# Nanobody substitutions at the interface with Fusibacter phosphocarrier protein HPr

Target, HPr: MEKNLILTAEAGFHARPASIFAKKAMEYSGDVTITFEGKEINGKSVMSILTLGAVCDSAITIKVVGEEEALMMDQLVEIVETMK

Starting nanobody, numbered sequentially along the chain: QVQLQESGGGLVQAGSSLRLACAATGSIGFIYVMGWYRQAPGKQRGMVAIIDSIRDTIYADSVKGRFTISRDNAKNTVYLQMNSLKPEDTATYYCHALVRPGPRSRGPVGQYWGQGTQVTVSS

In silico complex, binder last:
Amino acid sequence: MEKNLILTAEAGFHARPASIFAKKAMEYSGDVTITFEGKEINGKSVMSILTLGAVCDSAITIKVVGEEEALMMDQLVEIVETMK
Amino acid sequence: QVQLQESGGGLVQAGSSLRLACAATGSIGFIYVMGWYRQAPGKQRGMVAIIDSIRDTIYADSVKGRFTISRDNAKNTVYLQMNSLKPEDTATYYCHALVRPGPRSRGPVGQYWGQGTQVTVSS
Repeated sequence: MEKNLILTAEAGFHARPASIFAKKAMEYSGDVTITFEGKEINGKSVMSILTLGAVCDSAITIKVVGEEEALMMDQLVEIVETMK
Repeated sequence: QVQLQESGGGLVQAGSSLRLACAATGSIGFIYVMGWYRQAPGKQRGMVAIIDSIRDTIYADSVKGRFTISRDNAKNTVYLQMNSLKPEDTATYYCHALVRPGPRSRGPVGQYWGQGTQVTVSS
């Protein structure tokens, strides 16, 4: 499943939220990917997330594929929506 | 056109400390993230520590409490203080930087690696 989000954190997808996101995604046995401006990266890798260059107001797409993907998506969306 | 120059590696006994430094030079722009990665023979390169422009830090679990990353933005330099070194810390340590044209610039982040500095910890 896929979900489109707008980043609202002033520093964008910076190191702290990237670490929280990647750590949560690492708990998942299936696939987690993020797409921004045509670049698709592994959502389980902090370095890959940081290379997106996604700043405040960036539109990103999260893709989750696997068992209980809706539950994982809800958890990842909460991280993005509550990041500062 | 950014060059990263590591220093401070060496051969030490277990329990010792080392401090690595990595200086960025050239047409630097805005250094968004700096960090240290390491690679032992036969293993993939792994993150050790990173520090971003607002000084948030991330550490690999294996080094938490023993290693400290810091940065001096005036010198465009990142440091890794490595305490209580173990034989398992033996690796080539690589400096890494992510660079933007400015702090709010959109688009692709420039990615740069140093040549590596060897750290060898004997028992």

All structures and binding effects described here are computed, not measured.

## CDR3 near target G53

Design 1 makes R100K+G110R in the binder's CDR3, where R100 grazes target G53, A54 and V55, and G110 has no steady contact. Predicted binding holds, and the starting nanobody remains the running best. K100 still brushes target G53 and V55, R110 finds no partner, and binder Q111 gains contact with target T51. Both substituted sites appear peripheral in this pose.

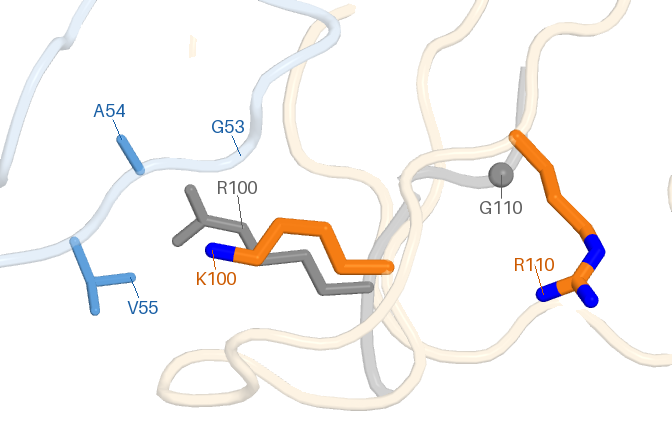
R100K+G110R near target G53, A54 and V55, with old side chains gray, new ones orange and target residues blue. In every panel, a dashed line is a polar contact in that particular model; the discussion ignores those that don't recur across predictions.

## CDR1 and CDR2 around target L50

Design 2 introduces I28N+Y32W+D56G+I58V. Binder Y32 hydrogen-bonds to the target F13 backbone and rests on L50. Binder D56 meets target R16, binder I58 meets target A15 and S19, and binder I28 has no steady partner. Predicted binding is better than that of the running best, and all four substitutions carry forward.

W32 trades the hydrogen bond for contact with target H14, L50 and G53. Binder V58 keeps the old partners, G56 only skims the surface and N28 stays free. Binder I50 now reaches target A15, and binder D61 forms a salt bridge with target K23. The broader ring and the new charge pair may both help.

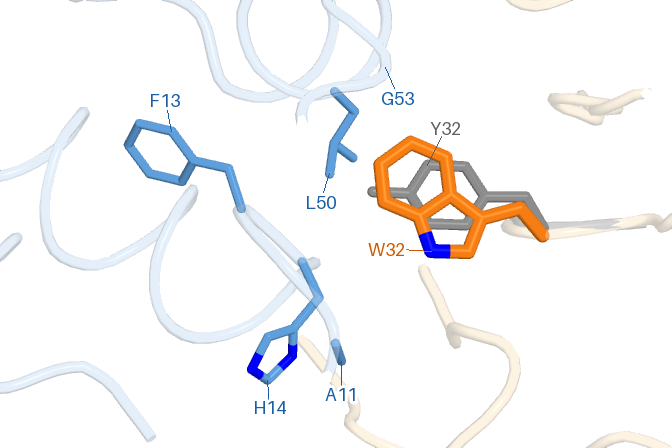
Y32W beside target F13, H14, L50 and G53.

Design 3 examines I50M+R100K, where binder I50 lies against target A15 and binder R100 against target G53. The result is a predicted loss relative to the running best. M50 turns to target V46, while K100 only brushes target G53 and V55. Giving up the earlier packing may be the cost, but neither substitution is isolated.

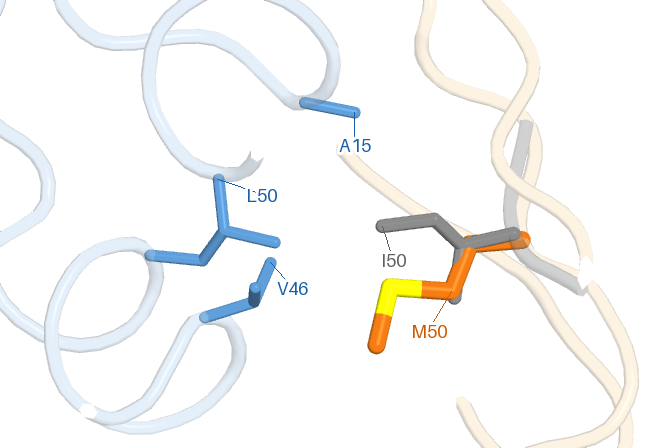
I50M beside target A15, V46 and L50.

In design 4, W32V+I50M replaces the binder tryptophan covering target H14, L50 and G53, and the isoleucine on target A15. Predicted binding improves, making this the running best.

The pose shifts, placing V32 on target G53 and V55, and M50 on target M47 and L50. Binder M47 takes over from binder Y37 against target M47, and binder V58 gains target V46. Binder D52 loses a hydrogen bond to target H14 but packs against it instead. Since I50M also appears in design 3, its value probably depends on context: a smaller residue 32 may let the flexible methionine settle onto the hydrophobic helix.

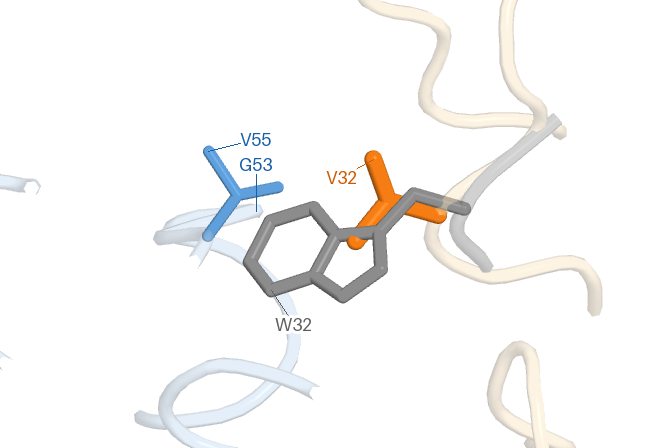
W32V beside target G53 and V55, with the old binder laid onto the new pose.

Design 5 carries V32Y+S53N+R104Y+V109A. Binder V32 sits on target G53 and V55, while binder R104 contacts target C56 and forms a salt bridge with target D57. Binder S53 grazes target A11, and binder V109 grazes target E37 and L52. Predicted binding is far worse than that of the running best.

The pose moves, and Y32 regains its hydrogen bond to the target F13 backbone. Binder N53 has no steady partner, Y104 only skims target V55, and A109 makes a backbone hydrogen bond with target T51. The salt bridge and the contact between the two M47 residues disappear, and binder K64 nears the like-charged target K23, all plausible penalties.

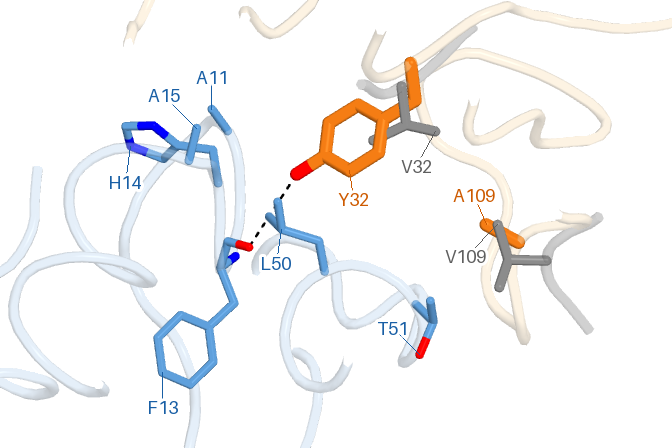
V32Y+V109A near target F13, L50 and T51, with the old binder laid onto the new pose.

## The CDR3 loop and the edge around target H14

Design 6 tests P103F+P108N, two binder prolines that lightly touch target V55 and C56, and target E37, respectively. The result is a large predicted loss, with no reliable pose. Such marginal contacts do not explain it, although proline restricts the backbone and may hold CDR3 in shape.

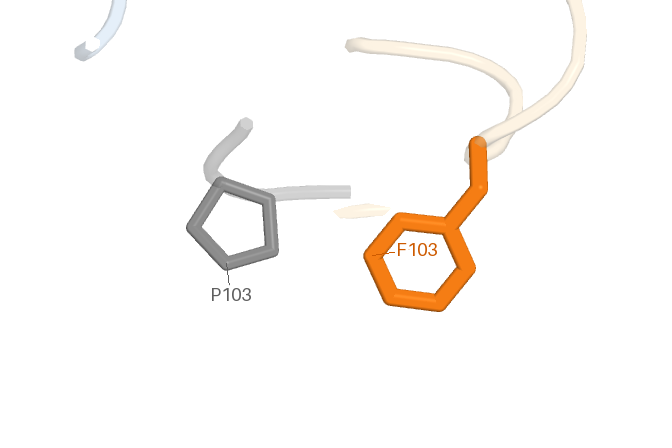
P103F, with the variant laid onto the earlier pose and no target residue close enough to draw.

Design 7 makes D52N+G56S. Binder D52 lies against target H14 and hydrogen-bonds to the target A15 backbone, which binder G56 just reaches. Predicted binding worsens sharply, and the complex cannot be modelled with confidence. Backbone amides at the start of a helix often favor a carboxylate, so neutral asparagine may be a poor replacement. Serine could also constrain the loop.

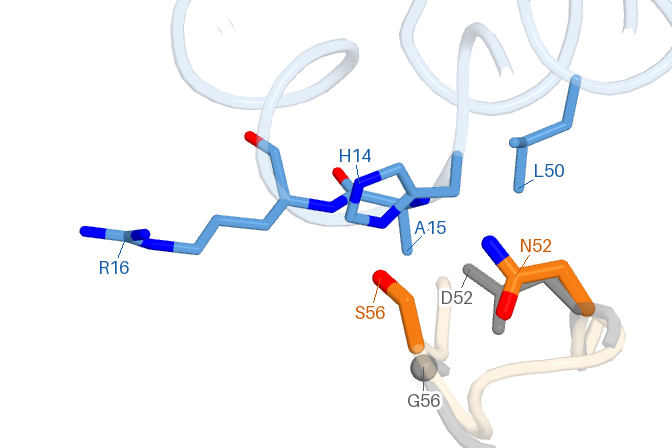
D52N+G56S near target H14, A15 and R16, with the variant laid onto the earlier pose.

Design 8 combines D52L+I54G+R104Y+V109A. Binder D52 and I54 engage the target A11, H14 and A15 region, binder R104 pairs with target D57, and binder V109 makes only glancing contacts. Predicted binding falls far below that of the running best, and no dependable pose emerges. Leucine cannot accept a side-chain hydrogen bond, glycine has no side chain to pack and tyrosine lacks the positive charge, so several losses may add up.

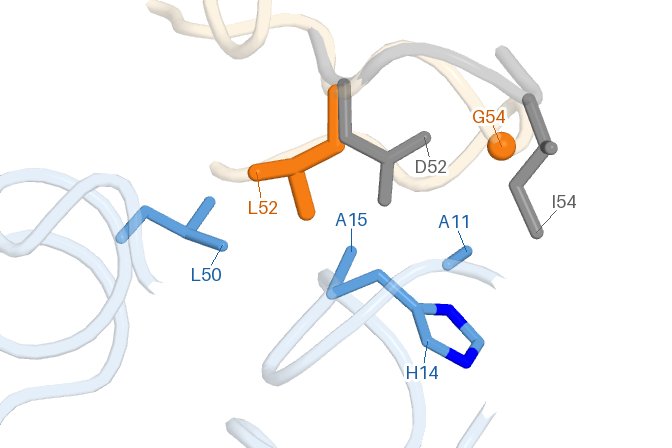
D52L+I54G near target A11, H14 and A15, with the variant laid onto the earlier pose.

Design 9 examines V32T+I54H+T57R+V58S. Binder V32 covers target G53 and V55, and binder I54 covers target A11 and H14. Binder T57 brushes target A15, while binder V58 spans target A15, V46, M47 and L50. The result is a large predicted loss, with the placement uncertain. Three aliphatic side chains become polar at once, which probably suits these largely nonpolar surfaces poorly.

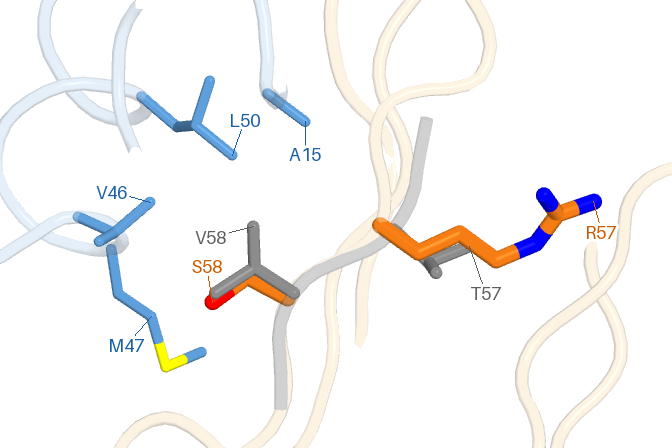
V58S+T57R near target A15, V46, M47 and L50, with the variant laid onto the earlier pose.

## The hydrophobic patch from target V46 to V55

Design 10 makes V32W+M50I+V58I+P108L. Binder V32 rests on target G53 and V55, binder M50 and V58 share target M47 and L50, and binder P108 grazes target E37. Predicted binding worsens greatly.

In a shifted pose, W32 lies on target F13 and H14, I50 only skims target V46 and L50, I58 moves to target A15 and S19, and L108 meets target T51. The two M47 residues separate. Reversing both substitutions of design 4 appears to undo its packing, though the other two may contribute.

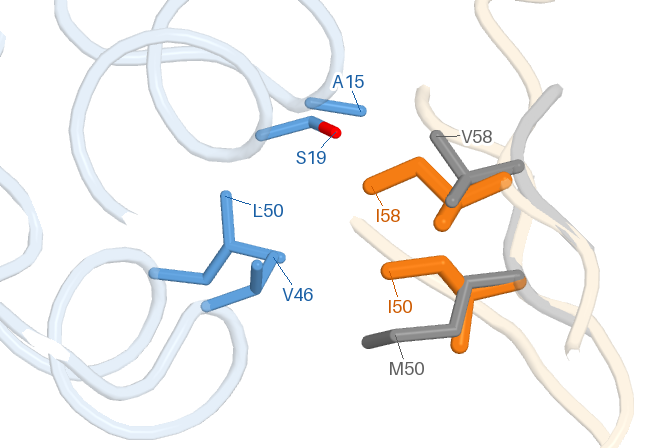
V58I+M50I near target A15, S19, V46 and L50, with the old binder laid onto the new pose.

Design 11 carries F30L+L98Y+G102V+Q111R. Binder L98 rests on target T51, binder F30 and G102 brush target V55, and binder Q111 brushes target K39. Predicted binding is much worse than that of the running best, without a trustworthy pose. Tyrosine may crowd target T51, and arginine may repel target K39.

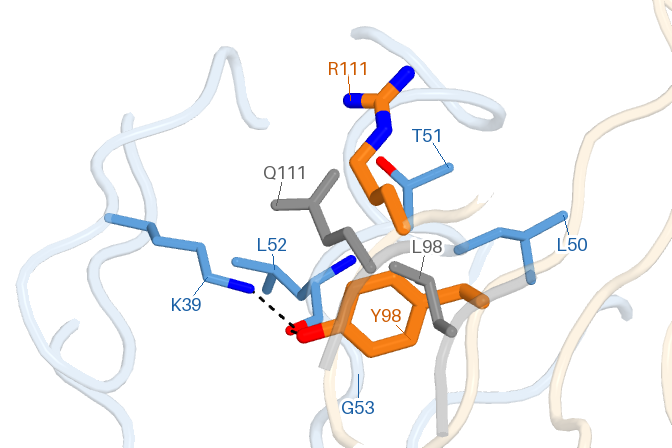
L98Y+Q111R near target K39, L50 and T51.

Design 12 tests V32L+M50F, enlarging the binder valine on target G53 and V55 and the methionine on target M47 and L50. The result is a large predicted loss. The pose shifts, leaving L32 hardly in contact with target G53 and F50 on target M47 alone. Binder L98 gains target L50, but binder V58 loses target M47 and L50. Both new residues are hydrophobic, so shape is the likely problem.

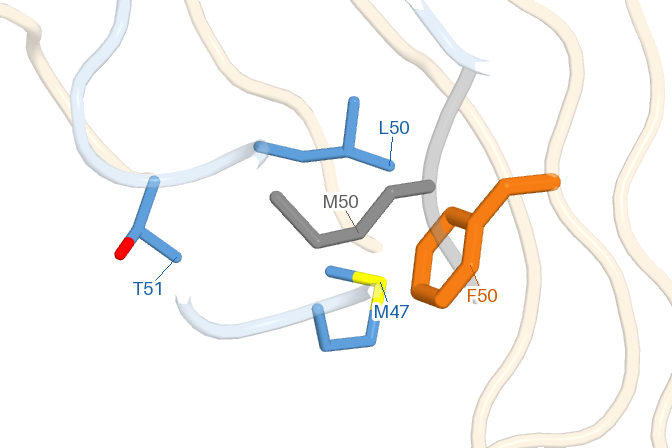
M50F beside target M47, L50 and T51.

In design 13, V32Y+V58L replaces the binder valines on target G53 and V55 and on target A15, V46, M47 and L50. Predicted binding drops steeply, and no convincing pose is found. As in designs 5, 10 and 12, a larger residue 32 may clash with the arrangement reached in design 4, though it never changes alone.

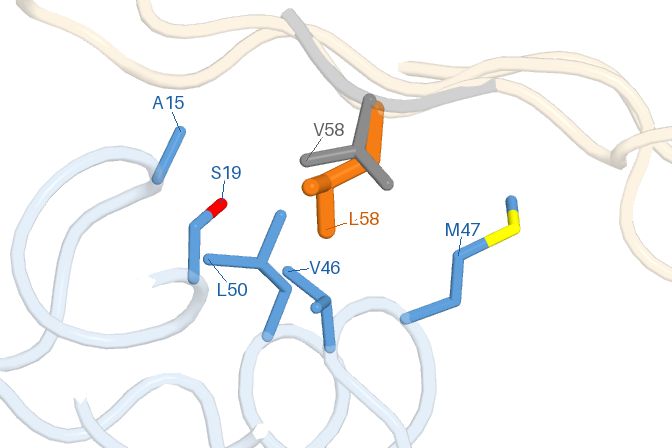
V58L near target A15, V46, M47 and L50, with the variant laid onto the earlier pose.

## CDR2 and the CDR3 contacts at target E37 and D57

Design 14 introduces G56F+R100N. Binder G56 grazes target A15, while binder R100 now lies along target F36 and V55 and forms a salt bridge with target E37. Predicted binding is far worse than that of the running best, and the pose is unresolved. Asparagine lacks arginine's reach and charge, and phenylalanine may be too bulky for the CDR2 loop.

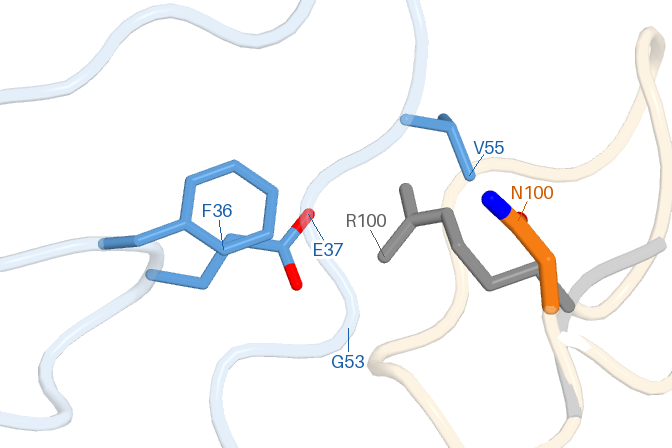
R100N near target F36, E37, G53 and V55, with the variant laid onto the earlier pose.

Design 15 examines V58I+R106K, where binder V58 contacts target A15, V46, M47 and L50, and binder R106 has no steady partner. The result is a predicted gain, and this becomes the running best. I58, the starting residue restored, gives up target A15 but keeps the other three, while K106 lightly touches target E37 and D57. The extra carbon may fill the hydrophobic patch better, or the lysine may benefit from the nearby acids.

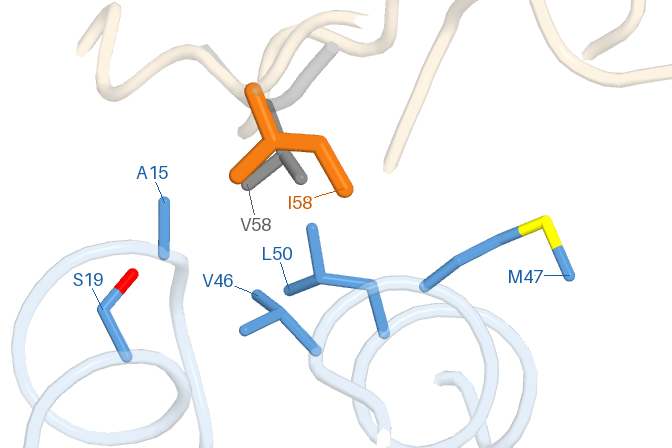
V58I beside target A15, V46, M47 and L50.

Design 16 makes R100A+G102S+R104L+K106F. Binder R100 and R104 form salt bridges with target E37 and D57, respectively, and R100 also hydrogen-bonds to the target L52 and G53 backbone. Binder K106 skims both acids, and binder G102 has no steady contact. Predicted binding worsens severely, with no credible pose. Removing three positive charges opposite an acidic surface is the likely cause.

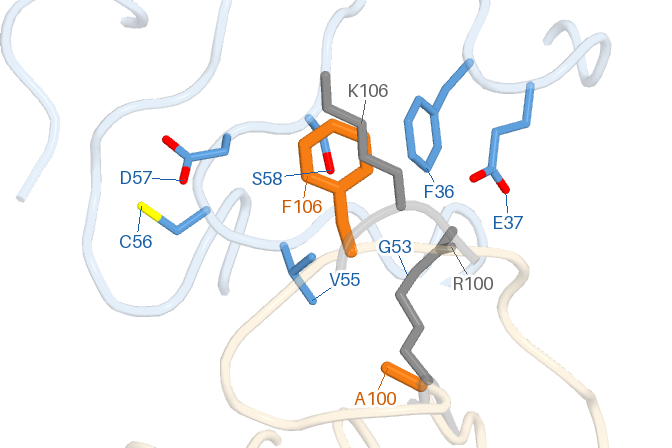
R100A+K106F near target F36, E37, V55 and D57, with the variant laid onto the earlier pose.

Design 17 carries I54W+P108Y, where binder I54 sits on target A11 and H14, and binder P108 grazes target E37. Predicted binding is far below that of the running best, and the binder cannot be placed reliably. Tryptophan may overfill its site, and losing the proline may loosen CDR3.

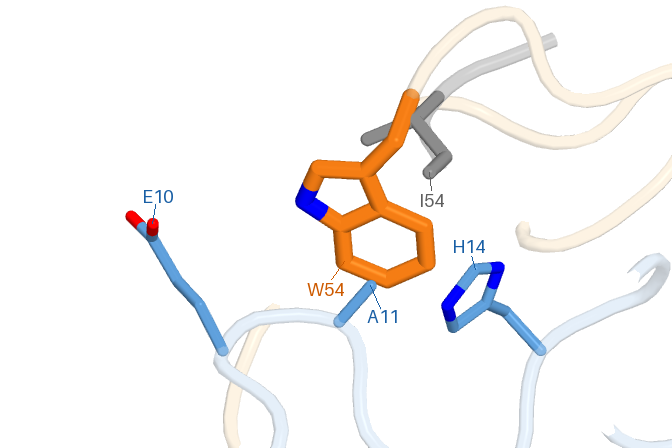
I54W beside target E10, A11 and H14.

Design 18 tests N28I+R100K. Binder N28 has no steady partner, whereas binder R100 engages target F36, E37, V55 and the L52 and G53 backbone. The result is a predicted loss relative to the running best. K100 keeps target E37 and V55 but loses F36 and the backbone hydrogen bonds, while binder V109 gains target G53. Binder I28 remains free, so contacts cannot explain any effect it has.

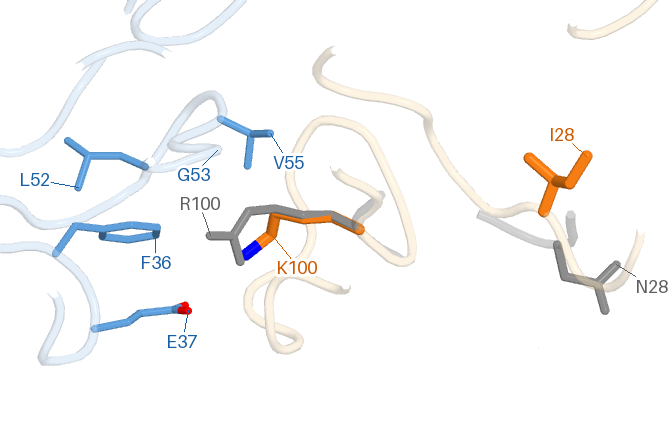
R100K+N28I, with target F36, E37, L52, G53 and V55 drawn.

Design 19 makes R55G+R100K, replacing one binder arginine with no steady contact and another that spans target F36, E37, L52, G53 and V55. Predicted binding holds, and the running best is unchanged. G55 has no partner, and binder K100 and V109 behave as in design 18. Lysine therefore seems tolerable while the salt bridge survives. The earlier loss may owe something to N28I, unless R55G compensates here.

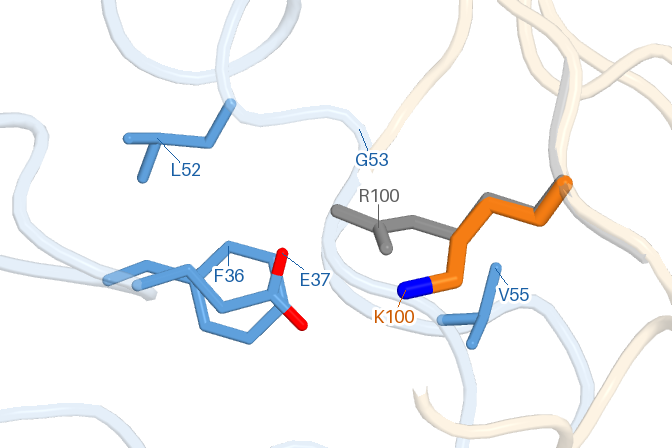
R100K beside target F36, E37, L52, G53 and V55.

## What the target favors

The best design overall is design 15: QVQLQESGGGLVQAGSSLRLACAATGSNGFIVVMGWYRQAPGKQRGMVAMIDSIRGTIYADSVKGRFTISRDNAKNTVYLQMNSLKPEDTATYYCHALVRPGPRSKGPVGQYWGQGTQVTVSS

It differs from the start by I28N+Y32V+I50M+D56G+R106K and is predicted to bind far better, with moderate confidence in the modelled interface.

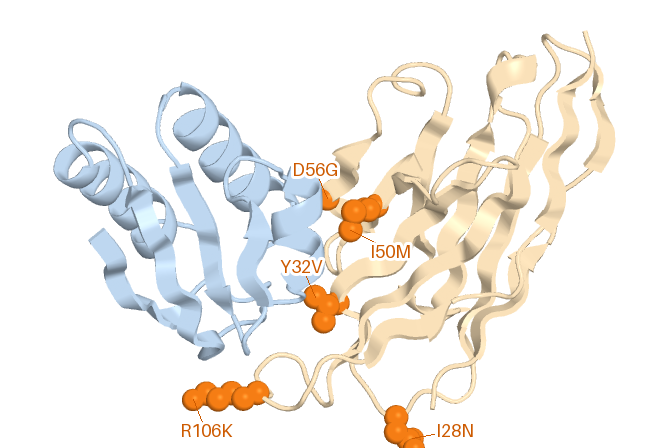
The final complex, with the target pale blue, the binder pale orange and side chains that differ from the start as orange spheres.

Because substitutions always come in groups, preferences at single positions are inferences. The predictions favor a fitted aliphatic center, with binder M47, M50 and a β-branched I58 or V58 over target V46, M47 and L50. Beside it, a compact binder V32 covers target G53 and V55, binder F30 adds to V55, and binder L98 rests on target T51.

At one edge, the predictions favor binder D52 accepting a hydrogen bond from the target A15 backbone, with binder I54 on target A11 and H14. At the other, they favor long, positive side chains at binder positions 100 and 104, facing target E37 and D57.

In this pose, they disfavor enlarging binder residue 32, placing aromatics at 50 or 54, making the hydrophobic contacts polar, removing the charges at 52, 100 or 104, and replacing G56 or the CDR3 prolines P103 and P108.